# A minibinder for a DUF3343 domain protein

The target is a DUF3343 domain-containing protein from Tissierellia, possibly a single domain of it.

Target sequence: MEFDCIITFDTMSYVLKFEKVLKQNNIKVQLKPVPREFSSSCGTCGAIYSEDLEKALSICKSEKIRYDEIFQLNK

Starting binder, 91 residues: NDDDELTAAELAIQFAEELTSRVREKAKDQSPEEVREEAREELIDFVTTYIETRGDDDDIDLLRIVIDYFYEDLGLDEEFLERLKELANDN

Predicted starting complex, target first:
């Protein structure tokens, strides 16, 4: 099963905190370079499963982690 | 799906380039002391978060790359360098 949702962030600090809090909540996450077809001020994004997106965003809001854009990839 | 995962060196370089760029832009409109303190806090937070999340054999390489960037590009003071060395020695 492949990661199919990408979340971008404004800074490297936010993307690293995103990884930290998701791991603490047992959500699988991988940090990857932002694909070249996307424009982003931070060159690293977080990849997760789409089924975890609502929970991941809820955690970001409670932890005050500002995300930028969300891309769901077609399977 | 681990074949695209970023290494410690790649994360450190991306962070250093990003932070340096922001510091240079902010210094045009804010006091240099305020900008430097914000950068120092963000750097410590990044290194601490990295060690807590990914910590492994690469921590020394990450700290070396960060120190080299900030020493040459931002003009680190001795207090800041000592704090980074403390993080390296505690691991």
């Amino acid at each position: 099963m492949e990661f199919d949702c990408i979340i971008t962030f404004d800074t490297m600090s936010y993307v690293l905190k995103f990884e930290k809090v998701l791991k603490q909540n047992n959500i699988k996450v991988q940090l990857k370079p932002v694909p070249r077809e996307f424009s982003s001020s931070c060159g690293t994004c977080g990849a997760i499963y789409s089924e975890d997106l609502e929970k991941a965003l809820s955690i970001c809001k409670s932890e005050k982690i500002r995300y930028d854009e969300i891309f769901q990839l077609n399977k | 799906n681990d074949d695209d995962e970023l290494t410690a060196a790649e994360l450190a370089i991306q962070f250093a380039e990003e932070l340096t760029s922001r510091v240079r832009e902010k210094a045009k409109d804010q006091s240099p002391e305020e900008v430097r303190e914000e950068a120092r806090e963000e750097l410590i937070d990044f290194v601490t978060t990295y060690i807590e999340t990914r910590g492994d054999d690469d921590d020394i390489d990450l700290l070396r790359i960060v120190i080299d960037y900030f020493y040459e590009d931002l003009g680190l003071d001795e207090e800041f360098l000592e704090r980074l060395k403390e993080l390296a020695n505690d691991n």

The target's site combines a helix, carrying Met12 and Leu16 beside the charged Lys17, Glu19 and Lys20, with a strand from Gln30 to Pro33 and nearby Thr44. Every structure and binding effect described here is a computational prediction, not a measurement.

Each trial mutates the best binder so far, called the template, and is compared with it.

## Around the target's Met12

Trial 1 changes aspartate 2 to methionine and leucine 11 to alanine. Asp2 grazes the target's Gln30, and Leu11 lightly touches its Met12, Leu31 and Thr44. The predicted verdict is reduced binding, so the template stays. The variant cannot be placed reliably. Alanine may leave a gap among nonpolar groups, though either mutation could be responsible.

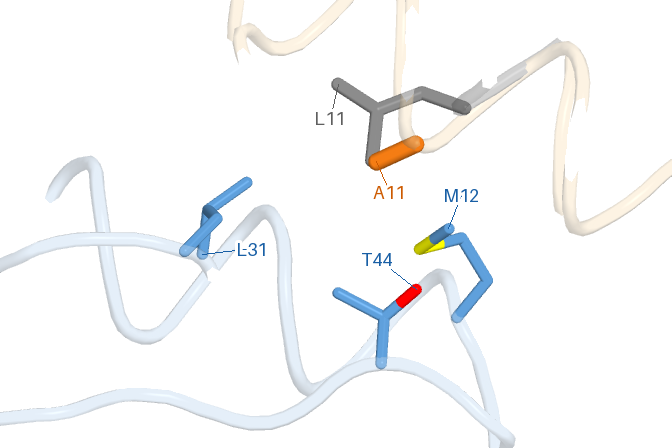
Leucine 11 to alanine near the target's Met12, Leu31 and Thr44, with the old side chain gray, the new one orange and target residues blue. The close-ups each come from a single predicted structure, whose polar contacts are dashed; the description keeps to bonds found in a majority of the models.

Trial 2 changes glutamate 18 to phenylalanine, arginine 22 to lysine and phenylalanine 46 to leucine. On the target, Glu18 brushes Met12, Ser41 and Cys42, Arg22 brushes Thr11, and Phe46 rests against Met12 and Leu16. Predicted binding deteriorates, and the binder's position becomes uncertain. Leucine may cover the nonpolar pair less fully than a ring does.

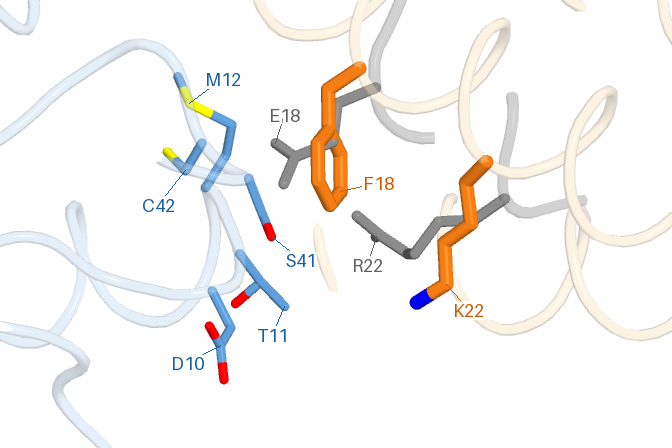
Glutamate 18 to phenylalanine and arginine 22 to lysine, with the target's Thr11, Met12, Ser41 and Cys42.

Trial 3 changes glutamate 18 to asparagine, phenylalanine 46 to asparagine and threonine 53 to isoleucine. The first two contact the target's Met12 as before, while Thr53 lies against its Glu19, Lys20 and Lys23. With these in place, the binder plausibly binds worse, by prediction. No dependable arrangement emerges. Both replacements of Phe46 so far reduce its nonpolar bulk, a possible common cause.

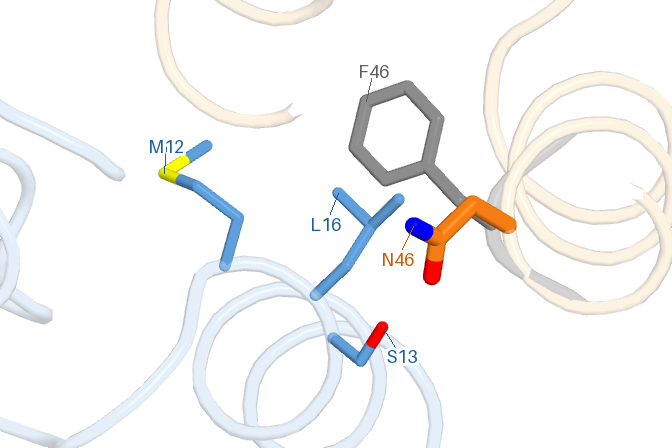
Phenylalanine 46 to asparagine, laid onto the template's pose, with the target's Met12, Ser13 and Leu16.

Trial 4 changes aspartate 2 to asparagine, glutamine 14 to methionine and arginine 64 to methionine. Asp2 grazes the target's Gln30, Gln14 meets its Met12, and Arg64 has no lasting contact. By the model's reckoning, this variant is a far stronger binder, and it becomes the template with all three mutations.

Met14 settles against the target's Pro33 and Thr44, Asn2 skims its Lys32, and Met64 stays out of contact. The binder's Thr49 and Glu52 gain hydrogen bonds to the target's Ser13 and Lys20, while its Asn1 loses one to Gln30 and its Asp4 loses a salt bridge to Lys32. A flexible nonpolar side chain likely suits the surface around position 14, but its contribution is not isolated.

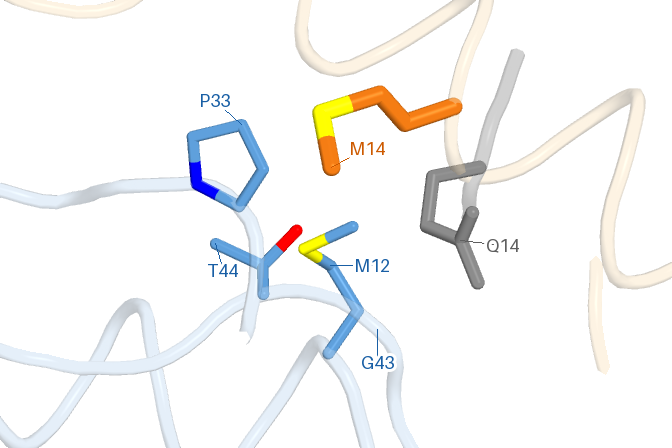
Glutamine 14 to methionine, with the target's Met12, Pro33, Gly43 and Thr44.

## The binder's second helix and N-terminal loop

Trial 5 changes aspartate 45 to glutamate, isoleucine 51 to valine and glycine 55 to proline. Only Asp45 contacts the target, through a hydrogen bond to Ser13. Once these mutations are made, the predicted interaction is severely undermined, and the template stands. The complex is too uncertain to inspect. Proline may distort the turn after the second helix, and glutamate may overreach the serine.

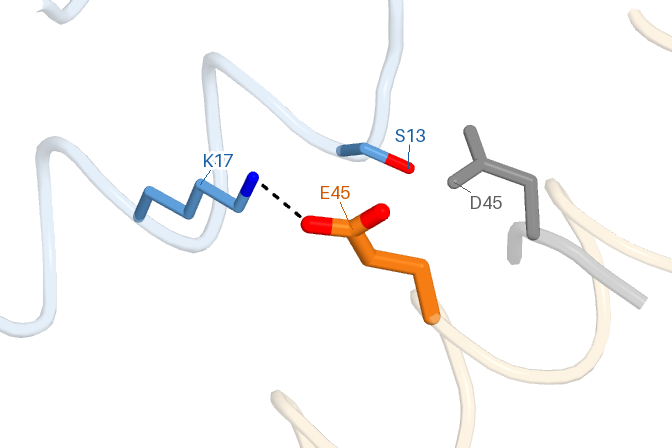
Aspartate 45 to glutamate, with the target's Ser13 and Lys17.

Trial 6 changes asparagine 2 to glutamine, glutamate 5 to tyrosine and aspartate 45 to glutamine. On the target, Asn2 skims Lys32, Glu5 pairs with Lys23 but sits near the like-charged Glu19, and Asp45 bonds to Ser13. The model suggests that affinity ends up lower than before. Gln2 has no steady contact, Tyr5 leans on the target's Gln30, and Gln45 touches its Ser13 without the hydrogen bond. Some contacts are gained, but the binder's Leu6, Leu11 and Met14 each lose one. The lost polar bonds and nonpolar packing probably outweigh any relief from repulsion.

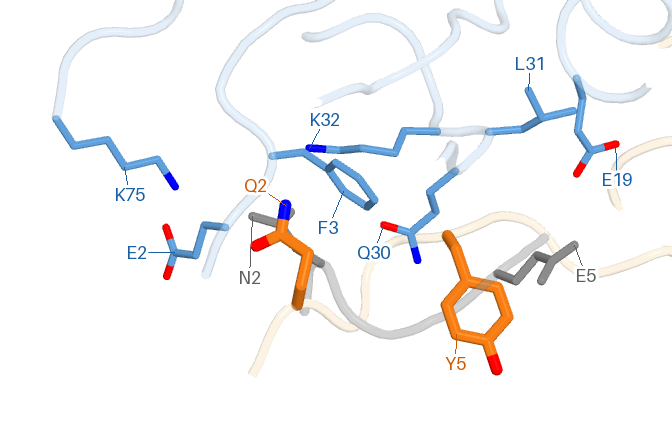
Glutamate 5 to tyrosine and asparagine 2 to glutamine, with the target's Glu2, Glu19, Gln30 and Lys32.

Trial 7 changes aspartate 4 to phenylalanine and methionine 14 to aspartate. Asp4 makes a backbone hydrogen bond with the target's Gln30, and Met14 lies on its Pro33 and Thr44. The computed verdict is reduced binding. Phe4 only skims the target's strand, Asp14 hardly reaches its Met12 and Thr44, and the binder's Asp45 and Thr49 lose their bonds to Ser13. A short, charged side chain is probably a poor substitute for methionine on this largely nonpolar surface.

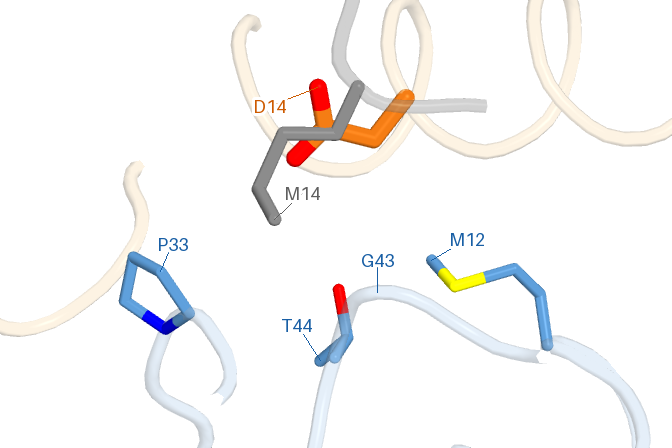
Methionine 14 to aspartate, with the target's Met12, Pro33, Gly43 and Thr44.

Trial 8 changes glutamate 5 to arginine and arginine 54 to tryptophan. Glu5 sits between the target's Lys23 and Glu19, while Arg54 touches its Leu16 and forms a salt bridge with Glu19. Modelled binding deteriorates sharply, leaving no trustworthy complex. The mutations remove the partners of two target charges, which may explain the loss.

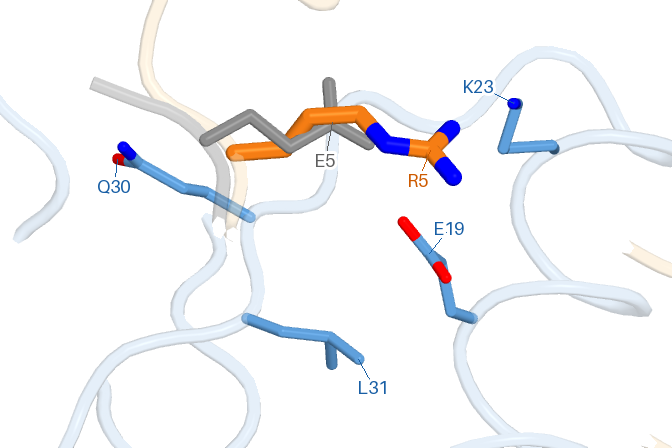
Glutamate 5 to arginine, with the target's Glu19, Lys23, Gln30 and Leu31.

Trial 9 changes asparagine 2 to proline and phenylalanine 70 to histidine. Asn2 skims the target's Lys32, and Phe70 has no steady target contact. With these in place, the binder is predicted to bind far better, and both mutations enter the template.

Pro2 merely grazes the target's Gln30, and His70 stays out of contact. The binder's Asp4 regains its salt bridge with the target's Lys32, and its Glu18 now rests on Met12. Its Met14 leaves the target's Pro33, and Asp45 and Thr49 lose their bonds to Ser13. Proline may stiffen the loop in a useful shape, but the mutated residues' own contacts do not explain the gain.

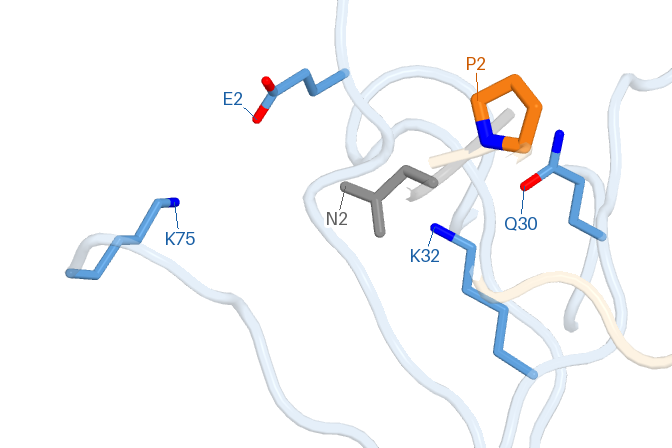
Asparagine 2 to proline, with the target's Glu2, Gln30, Lys32 and Lys75.

Trial 10 changes asparagine 1 to tyrosine, glutamate 5 to tyrosine and glutamate 52 to alanine. On the target, Asn1 brushes Glu2, Gln30 and Lys32, Glu5 lies on Gln30 near Glu19, and Glu52 pairs with Lys20. By the model's reckoning, the variant is a much weaker binder, so the template is kept. Tyr1 finds no partner, Tyr5 stays on the target's Gln30, and Ala52 touches its Lys20 but cannot balance the charge. The binder's Asp4 and Leu6 also lose packing against the strand, suggesting a looser hold at both ends of the site.

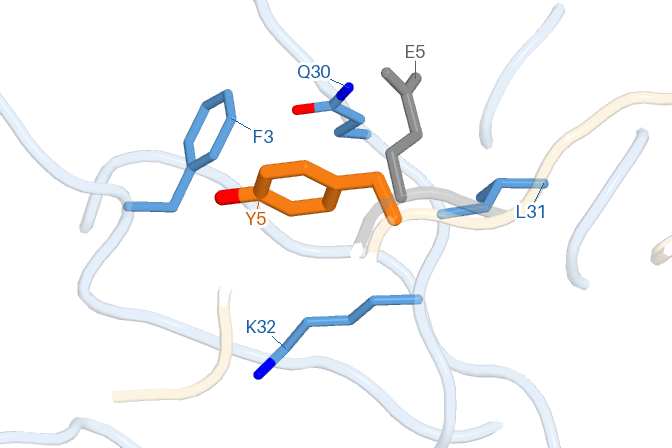
Glutamate 5 to tyrosine, with the target's Phe3, Gln30, Leu31 and Lys32.

## Along the target's helix

Trial 11 changes aspartate 45 to glutamate and aspartate 68 to arginine. Asp45 now forms a salt bridge with the target's Lys17, and Asp68 makes no steady contact. Once both mutations are made, the modelled interaction is undermined. Glu45 loses the bridge and just grazes the target's Ser13, while the binder's Glu42 leaves Thr11. The longer acid may fit less well, although Arg68 could act indirectly without touching the target.

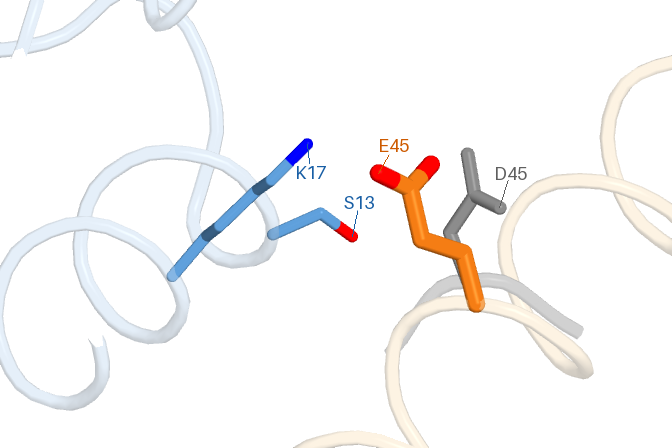
Aspartate 45 to glutamate beside the target's Ser13 and Lys17.

Trial 12 changes glutamate 42 to lysine and threonine 53 to tyrosine. The old residues rest on the target's Thr11 and Lys20, respectively. The model suggests that this leaves affinity far lower than before. It cannot position the variant with confidence. Tyrosine, like isoleucine earlier, may be too bulky at position 53, and the charge reversal may add to the cost.

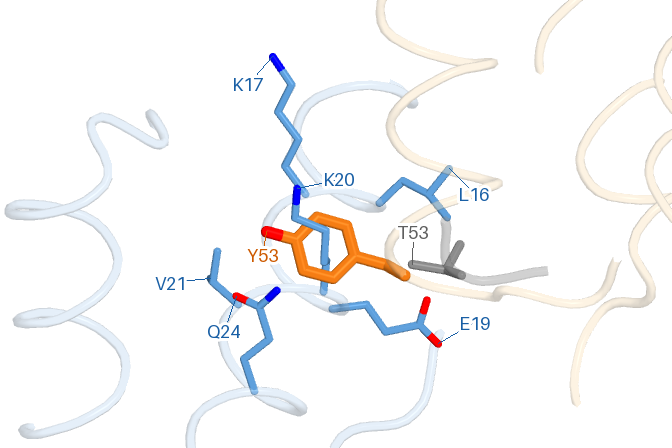
Threonine 53 to tyrosine, laid onto the template's pose, with the target's Leu16, Lys17, Glu19 and Lys20.

Trial 13 changes glutamate 18 to glutamine and threonine 49 to methionine. On the target, Glu18 touches Met12 and hydrogen-bonds to the backbone of Gly43, while Thr49 nestles among Leu16, Lys17 and Lys20. The predicted verdict is reduced binding. Gln18 keeps the hydrogen bond but not the packing, and Met49 keeps the same neighbors. The binder's Tyr50 and Thr53 lose contacts and Asp4 loses its salt bridge, so the larger methionine may push the helices apart.

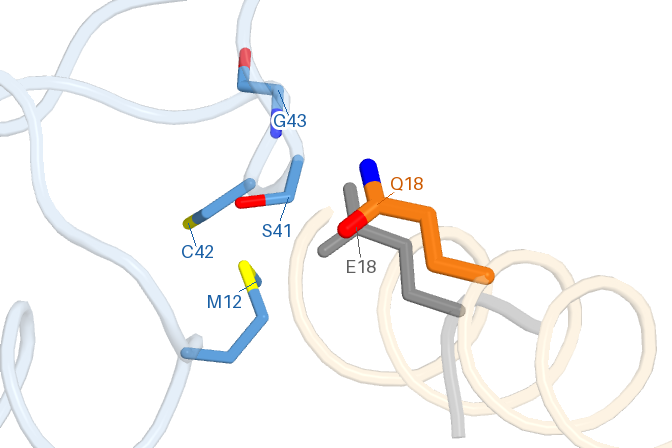
Glutamate 18 to glutamine, with the target's Met12, Ser41, Cys42 and Gly43.

Trial 14 changes aspartate 4 to phenylalanine and phenylalanine 46 to valine. Asp4 pairs with the target's Lys32, and Phe46 covers its Met12 and Leu16. Computed binding deteriorates greatly. Phe4 trades the salt bridge for a backbone hydrogen bond with the target's Gln30. Val46 keeps Met12 and makes a backbone bond with Ser13, but no longer reaches Leu16. The binder's Leu6 also loses its backbone bond to the target's Leu31. New contacts elsewhere apparently cannot compensate.

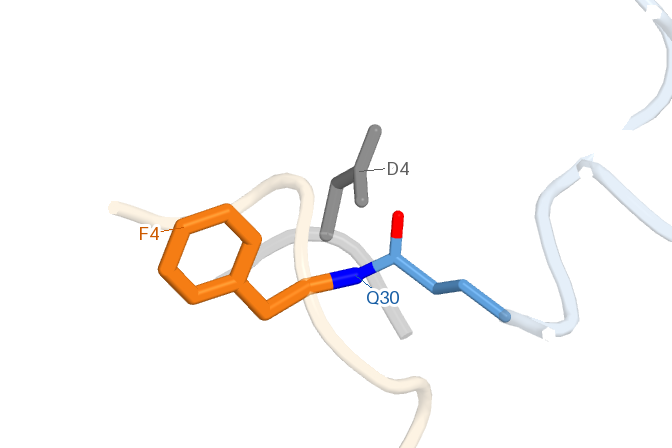
Aspartate 4 to phenylalanine near the target's Gln30, with the old binder laid onto the new pose.

Trial 15 changes aspartate 45 to glutamate, threonine 49 to valine and tyrosine 50 to phenylalanine. On the target, Asp45 pairs with Lys17, Thr49 meets Leu16, Lys17 and Lys20, and Tyr50 touches Leu16. With these in place, the binder is expected to bind worse. Glu45 keeps the bridge this time, Phe50 keeps the target's Leu16, and Val49 exchanges its Lys20 for Ser13. The binder's Glu18 and Glu42 lose packing against the target's Met12 and Thr11, hinting at a shifted fit rather than one broken bond.

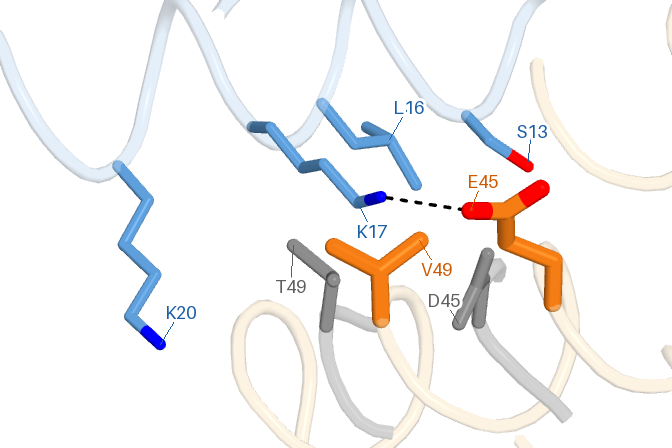
Threonine 49 to valine and aspartate 45 to glutamate, with the target's Ser13, Leu16, Lys17 and Lys20.

## From the target's strand to Met12

Trial 16 changes leucine 6 to valine, phenylalanine 15 to glutamine and arginine 54 to asparagine. Leu6 bonds backbone to backbone with the target's Leu31 and lies against Leu31, Lys32, Pro33 and Thr44. Phe15 touches the target's Met12, and Arg54 pairs with its Glu19. By the model's reckoning, this is a far weaker binder, with no clear docking position. Losing nonpolar reach, an aromatic ring and a charge together probably weakens several anchors.

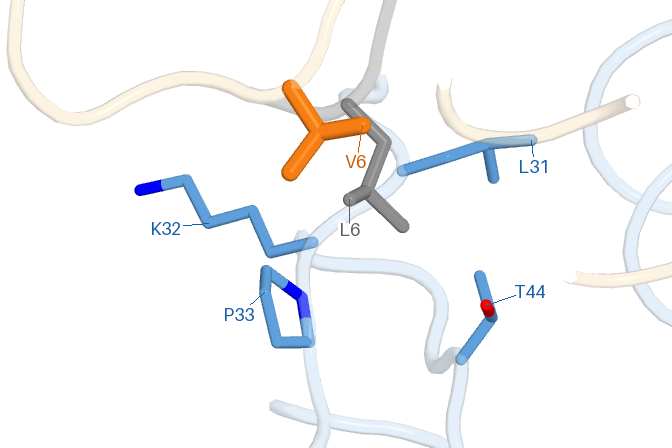
Leucine 6 to valine, laid onto the template's pose, with the target's Leu31, Lys32, Pro33 and Thr44.

Trial 17 changes leucine 11 to histidine and glutamate 18 to aspartate. Leu11 now sits against the target's Met12 and Leu31, and Glu18 spans its Met12 and Gly43. Once these mutations are made, the predicted interaction is badly undermined and its geometry unresolved. Histidine may be too polar for this spot, and aspartate too short to reach the backbone.

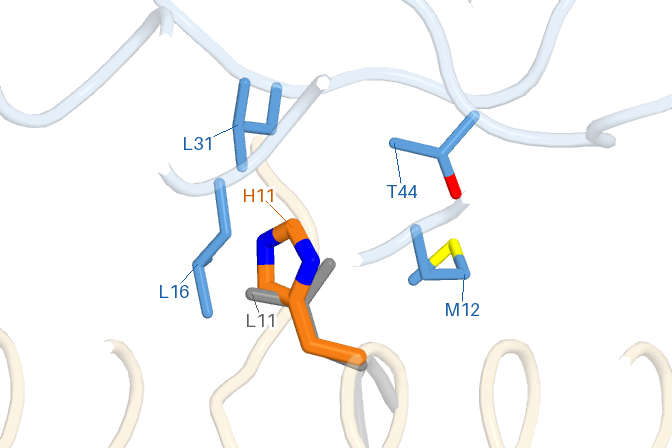
Leucine 11 to histidine, laid onto the template's pose, with the target's Met12, Leu16, Leu31 and Thr44.

Trial 18 changes phenylalanine 15 to tyrosine, glutamate 18 to aspartate and glutamate 42 to lysine. Phe15 and Glu18 both touch the target's Met12, and Glu42 touches its Thr11. The model suggests that affinity falls a long way, and it offers no reliable placement. Asp18 and Lys42 each recur from earlier large losses, so the added hydroxyl of tyrosine need not be the cause.

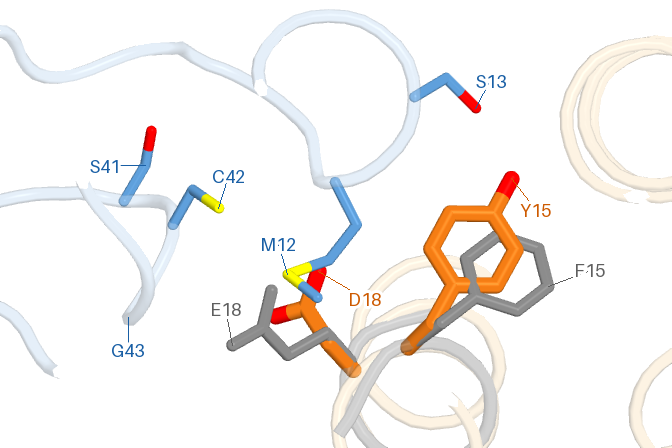
Glutamate 18 to aspartate and phenylalanine 15 to tyrosine, laid onto the template's pose, with the target's Met12, Ser13 and Gly43.

## What the target wants from a binder

The best design is the template from trial 9, carrying Pro2, Met14, Met64 and His70. It is predicted to bind far better than the start, with a confidently modelled interface.

Final sequence: NPDDELTAAELAIMFAEELTSRVREKAKDQSPEEVREEAREELIDFVTTYIETRGDDDDIDLLMIVIDYHYEDLGLDEEFLERLKELANDN

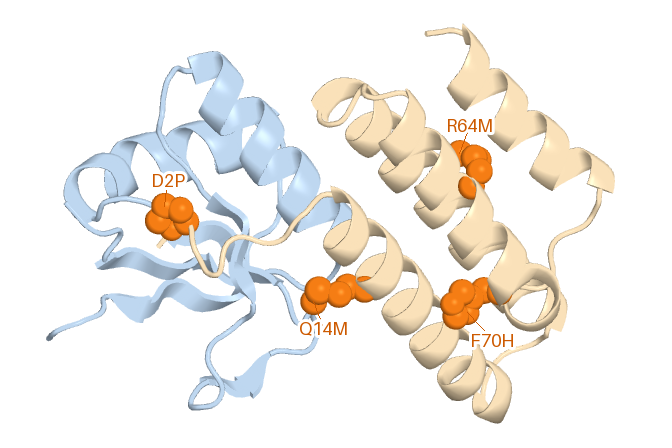
The final complex, with the target pale blue, the binder pale orange and side chains that differ from the start as orange spheres.

The predictions favor a nonpolar center. The binder's Leu11, Met14, Phe15 and Phe46 surround the target's Met12, while its Phe46, Thr49 and Tyr50 cover Leu16. The binder's Leu6 holds the target's strand through packing and a backbone hydrogen bond, and its Glu18 reaches the backbone of Gly43.

Around this center, they favor complementary charges: the binder's Asp4, Asp45 and Glu52 meet the target's Lys32, Lys17 and Lys20, and its Arg54 meets Glu19. Proline at binder position 2 accompanies a large predicted gain, for uncertain reasons.

Because every trial combines mutations, advice on single positions is inference. In the binder, the predictions argue against shrinking Leu6 or Phe46, putting polar groups at 11, 14 or 15, shortening Glu18, lengthening Asp45, enlarging Thr49 or Thr53, reversing the charge at 42, and removing the charges that pair with the target.